User: A tyrosine sits amid the helices of this site, surrounded by small, aliphatic and charged side chains. The target is a putative anti-sigma regulatory factor, a serine/threonine protein kinase from Rhodococcus sp. AW25M09, and the binder is a 77-residue minibinder.

Target sequence: MTHPPSLQRWSHTAQAESNVATTIRRRLHSWVLELGVDRSLVDDIVLGVYEALANVVEHAYSSAPETGTMTITVTYEHETLTVTISDTGTWRPPTPTTGRSHGLQLAAAVADDLSVDHRPGLGTVVTAVWSRPLAAAGRT

Starting binder: SKRAAVRRYLRDRRDLIASYNRALAQADRDYLVALARAGGEHTEAEVLQHYLDVVEFHTVRFQLRANYLVRRLRRAL

A model of the two together, with the target as the first chain:
Amino acid sequence: MTHPPSLQRWSHTAQAESNVATTIRRRLHSWVLELGVDRSLVDDIVLGVYEALANVVEHAYSSAPETGTMTITVTYEHETLTVTISDTGTWRPPTPTTGRSHGLQLAAAVADDLSVDHRPGLGTVVTAVWSRPLAAAGRT
Amino acid sequence: SKRAAVRRYLRDRRDLIASYNRALAQADRDYLVALARAGGEHTEAEVLQHYLDVVEFHTVRFQLRANYLVRRLRRAL
């Protein structure tokens, strides 16, 4: 059975702000539940995406807060969930704080694949992939 | 080993809590600065709402990370 078109893809573009990241988290959580994502993966998907969004927000907040935008695109197609997060700001590496993993390291730990396409002056694209994320036929 | 997994969990949880506390302390300082600058065009209510948004952002991030550390420990036990 195919999903409705609105459940297979959505995107959102807004300023890279904390409240936007939280709103996207809530929408993503609801959307993956409606899609039928395996319960063991829901938290990992939400964590990975929220950490990638946080990375963008932290860049915009610390250096040029009102100029940064971010776009998230979430696609489920061919048994693959793909999340792409991009920004149009000048990329700066986050400064690690003592003794902690940072957002993209956590996202990479929970995604099946994660890629980063950093183009100085053109922005950054992060793509996270989960293969076969839906619950088994028994829905348990 | 199970001892190594427990040691890693305790270390990472300690570091996570410290990071969260630093983020909230920074949010508190930024709020006080913004409140001192609030006027007719930048209302105290808008400054407060921004602060609450920042606190929620860090709190949700902390919760997600803390839950991940627990799941990782459980898988290793």

How do they meet?

Advisor: The binder's second helix lies across that tyrosine, the target's Tyr50. All structures and outcomes here are computed predictions, and none is confirmed by experiment. Each step is compared with the parent sequence, the best design so far.

User: Would you expect V60G to help this binder engage the target?

Advisor: No, it should greatly hinder engagement. The binder's Val60 rests against the target's Arg25 and Tyr50. Glycine removes that side chain and probably loosens the helix, and no reliable pose emerges.

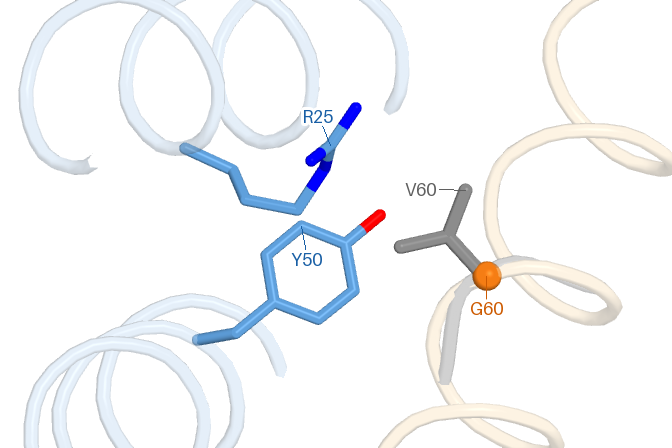
V60G on the parent's pose near target Arg25 and Tyr50, with the old side chain gray, the new orange and target residues blue. Each close-up shows one of several predicted models, with close polar atoms joined by dashes; the text counts only contacts that most of the models share.

User: Say we engineered F57E into the binder. Gain, loss, or no real change?

Advisor: A large predicted loss. The binder's Phe57 nestles among the target's Ser18, Ala21, Tyr50, Ala54 and Val57, with a backbone hydrogen bond to Tyr50. Glutamate leaves the pose uncertain, plausibly because this mostly nonpolar pocket resists a charge.

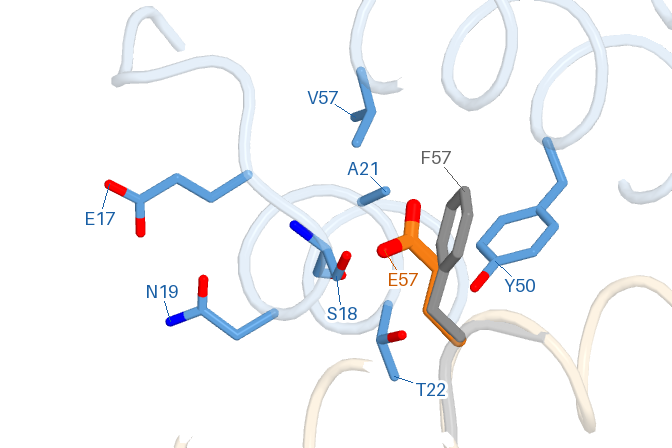
F57E on the parent's pose, near target Ser18, Ala21, Tyr50 and Val57.

User: Is R22K+F57I tolerated without loss of affinity?

Advisor: No, predicted affinity falls steeply, with no dependable pose. The binder's Arg22 only grazes target Thr98, so I suspect isoleucine fills the phenylalanine's pocket poorly, though the replacements are not separated.

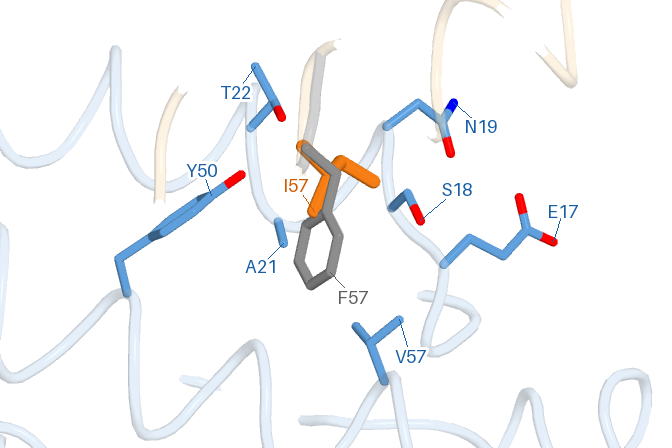
F57I on the parent's pose, near target Ala21, Tyr50 and Val57.

User: Should A4E+R13M help engagement?

Advisor: Yes, it should help, and this becomes the parent sequence. Both positions lie in the binder's first helix and make no lasting target contact before or after, so contacts explain neither the gain nor which replacement supplies it.

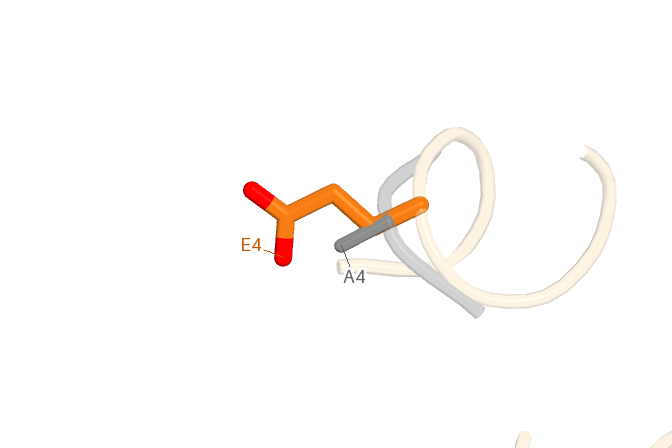
A4E, with no target residue close enough to draw.

User: Say we introduced D53P+E56Q. Gain, loss, or no real change?

Advisor: A large modelled loss. In the parent, binder Asp53 touches target Asn19, while Glu56 lies against target Thr22 and forms a salt bridge with Arg26. The variant has no trustworthy pose. Proline may distort the helix, and glutamine lacks the charge, so either could contribute.

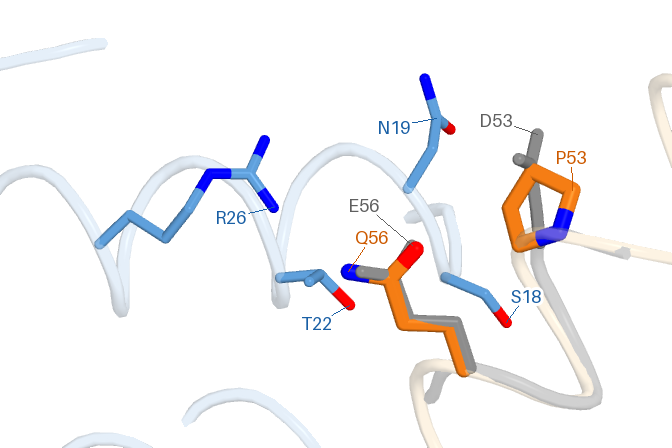
D53P+E56Q on the parent's pose, near target Asn19, Thr22 and Arg26.

User: Is V60F+R71K tolerated?

Advisor: No, much predicted affinity is lost. Binder Phe60 still meets target Arg25 and Tyr50, but may be too bulky there. Arg71 bridges the target's Asp43 and Asp44, whereas lysine keeps only Asp44. The blame cannot be divided.

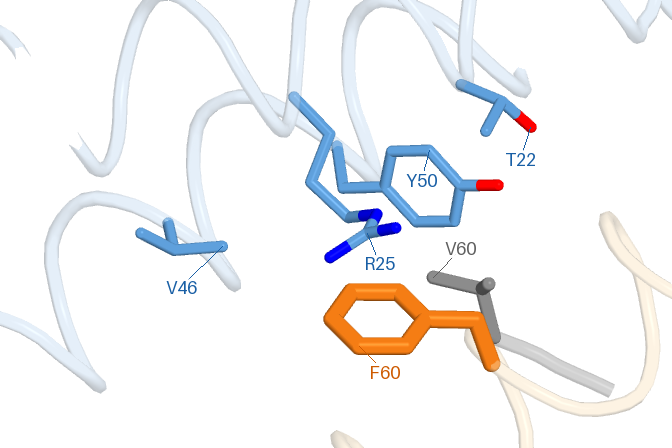
V60F beside target Thr22, Arg25, Val46 and Tyr50.

User: Would you expect F57M to help?

Advisor: No, it should hinder engagement severely. Methionine retains target Ser18, Tyr50, Ala54 and Val57, but loses Ala21 and the backbone hydrogen bond, although binder Arg61 newly touches target Ala54. A flexible chain seems a poor substitute for a flat ring.

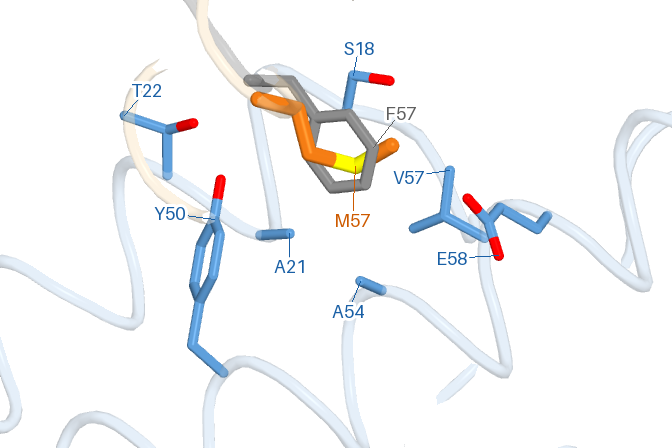
F57M among target Ser18, Ala21, Tyr50, Ala54 and Val57.

User: Say we engineered in N21L. What happens to binding?

Advisor: A predicted gain, and the parent sequence now carries it alongside A4E+R13M. Neither residue at this first-helix position steadily touches the target, but binder Asn67 gains a hydrogen bond to target Asp43. Leucine favors helices more than asparagine does and may steady the fold.

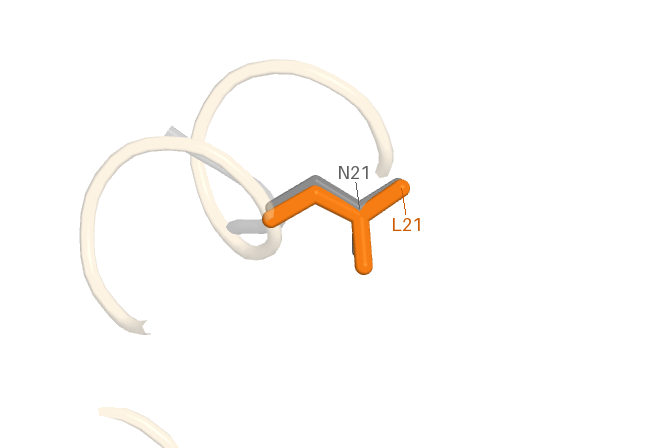
N21L, with no target residue near enough to show.

User: Is L10E+M13R tolerated without loss of affinity?

Advisor: No, modelled affinity drops. Neither first-helix position holds a target contact in either design, yet the bond from binder Asn67 to target Asp43 disappears. Swapping nonpolar side chains for charges may unsettle the fold, but restoring Arg13 cannot be blamed alone.

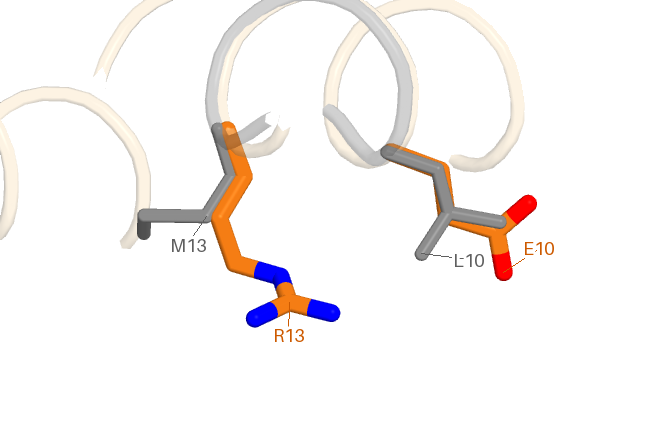
L10E+M13R, with no target residue within drawing range.

User: Would E56D+V60I help the binder engage?

Advisor: No, predicted engagement seems about the same, so the parent stays. The shorter Asp56 loses the bridge to target Arg26 and only brushes Thr22. Ile60 keeps the valine's contacts with target Thr22 and Tyr50 but not Arg25, while binder Phe57 picks up Thr22. Both replacements may be mild, or their effects may cancel.

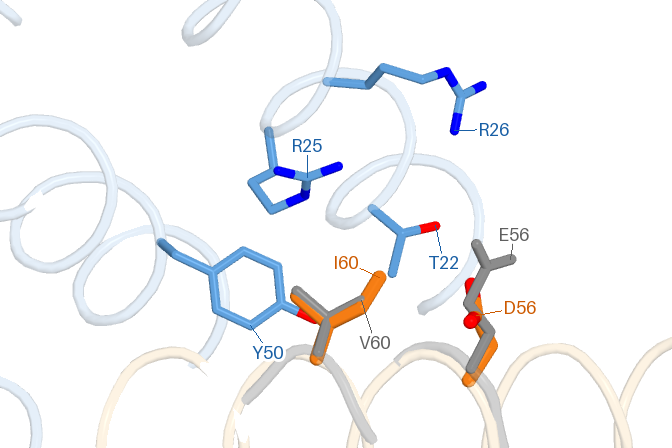
E56D+V60I beside target Thr22, Arg25, Arg26 and Tyr50.

User: Say we made E56Q+R65K. Gain, loss, or no real change?

Advisor: A predicted loss. Binder Gln56 keeps target Thr22 but not the Arg26 bridge. Lys65, like arginine, pairs with target Glu51 and touches Leu106, while binder Asn67 loses its bond. The missing charge may matter, but the previous step loses that same bridge without an overall cost, so the cause is uncertain.

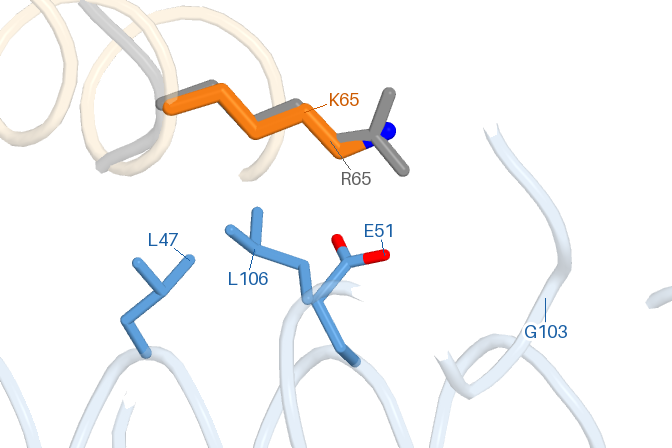
R65K near target Leu47, Glu51, Gly103 and Leu106.

User: Is V60D tolerated?

Advisor: No, affinity is expected to fall. Aspartate forms a salt bridge with target Arg25 and still touches Tyr50, but loses Thr22. Nearby, binder Phe57 loses its hydrogen bond, Arg61 its packing against target Glu51, and Leu64 its contact with target Leu47. The new charge pair apparently cannot repay the disturbed packing.

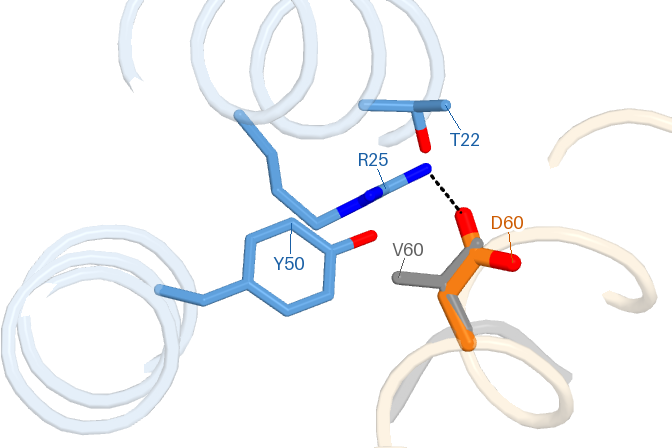
V60D beside target Thr22, Arg25 and Tyr50.

User: Would you expect V60P+N67G to help?

Advisor: No, it should hinder engagement. Binder Pro60 keeps target Arg25 but loses Thr22 and Tyr50, and Gly67 gives up the hydrogen bond to target Asp43. Both residues also tend to destabilize helices, so either may be responsible.

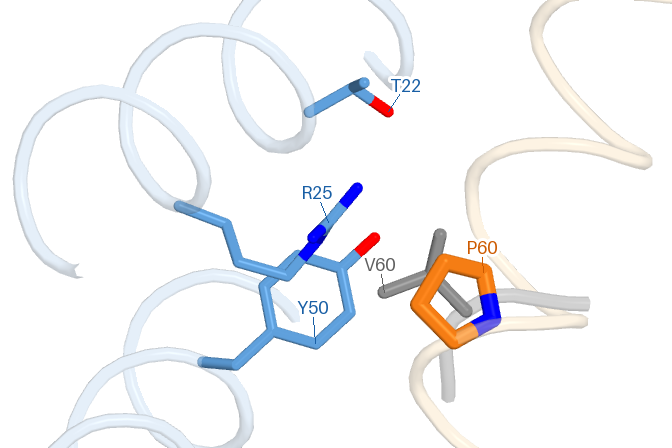
V60P near target Thr22, Arg25 and Tyr50.

User: Say we put F57M into the current parent. How does binding change?

Advisor: Again, a large predicted loss. Methionine misses the ring's contacts with target Ala21 and Glu58 and the backbone bond to Tyr50, and binder Asn67 releases target Asp43. The first-helix replacements do not rescue it.

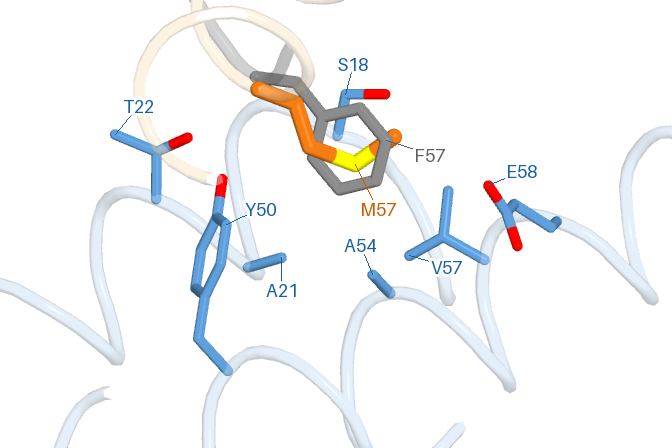
F57M among target Ala21, Tyr50, Ala54, Val57 and Glu58.

User: Is R61N tolerated without loss of affinity?

Advisor: No, predicted affinity falls sharply. Binder Arg61 lies along target Tyr50 and Glu51 and forms salt bridges with Glu51 and Glu58. Asparagine manages only a hydrogen bond to Glu51, and binder Asn67 loses its bond too. This acidic patch appears to need reach and positive charge.

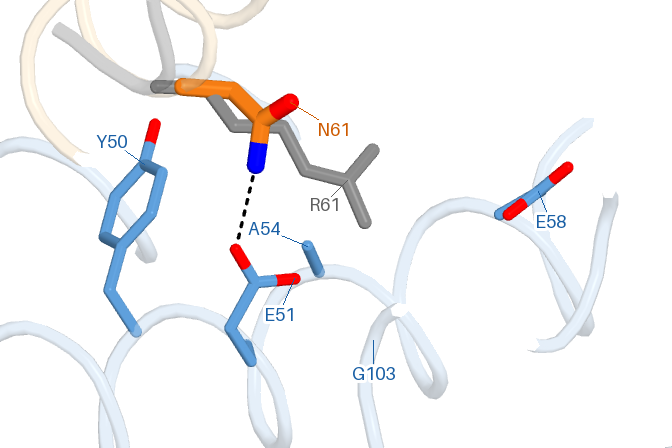
R61N near target Tyr50, Glu51 and Glu58.

User: Should L64I+R71A help engagement?

Advisor: No, it should hinder it. Binder Ile64 keeps the leucine's contacts with target Leu47 and Tyr50 but trades Val46 for Arg25. Ala71 abandons target Asp43 and Asp44, and the links from binder Glu56 and Asn67 to target Arg26 and Asp43 vanish. Lost charge pairing is a plausible cause, though not isolated.

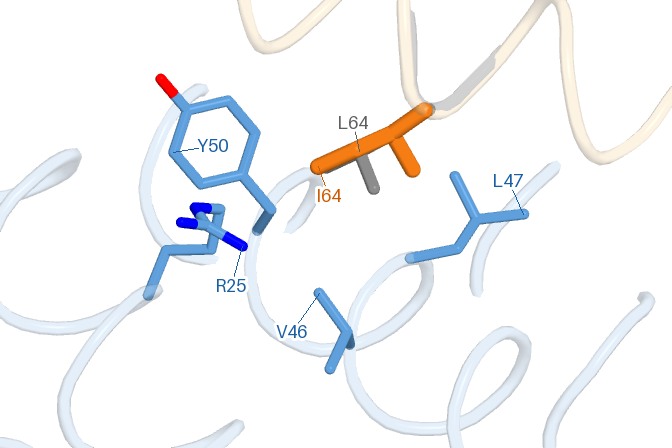
L64I beside target Arg25, Val46, Leu47 and Tyr50.

User: Which design comes out best, and what does this target want?

Advisor: The best carries A4E+R13M+N21L and is predicted to bind far better than the start, with a confidently modelled interface.

Final binder: SKREAVRRYLRDMRDLIASYLRALAQADRDYLVALARAGGEHTEAEVLQHYLDVVEFHTVRFQLRANYLVRRLRRAL

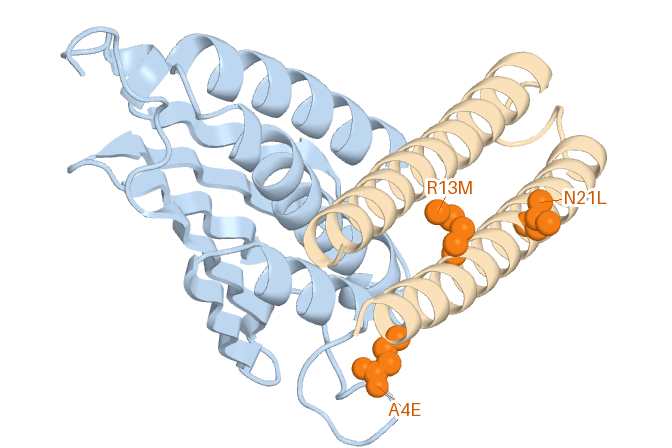
The final complex, with the target pale blue, the binder pale orange and side chains that differ from the start as orange spheres.

The gains come from the first helix, away from the interface, while the predictions favor preserving the second helix's face. The clearest preferences are binder Phe57 in the pocket beside target Tyr50, Arg61 reaching target Glu51 and Glu58, and a compact, branched, nonpolar side chain at binder position 60: valine, or perhaps isoleucine.

Less certainly, they favor binder Leu64 against target Val46 and Leu47, and charge pairs from Glu56, Arg65 and Arg71 to target Arg26, Glu51 and the Asp43 and Asp44 patch, respectively. Binder Asn67 also bonds to Asp43, and Tyr68 covers target Leu47, Leu106 and Val110, although no step tests that tyrosine.

The predictions argue against replacing the binder's Phe57 ring, shortening and neutralizing Arg61, putting an acid at position 57 or 60, and introducing glycine or proline along the binding helix.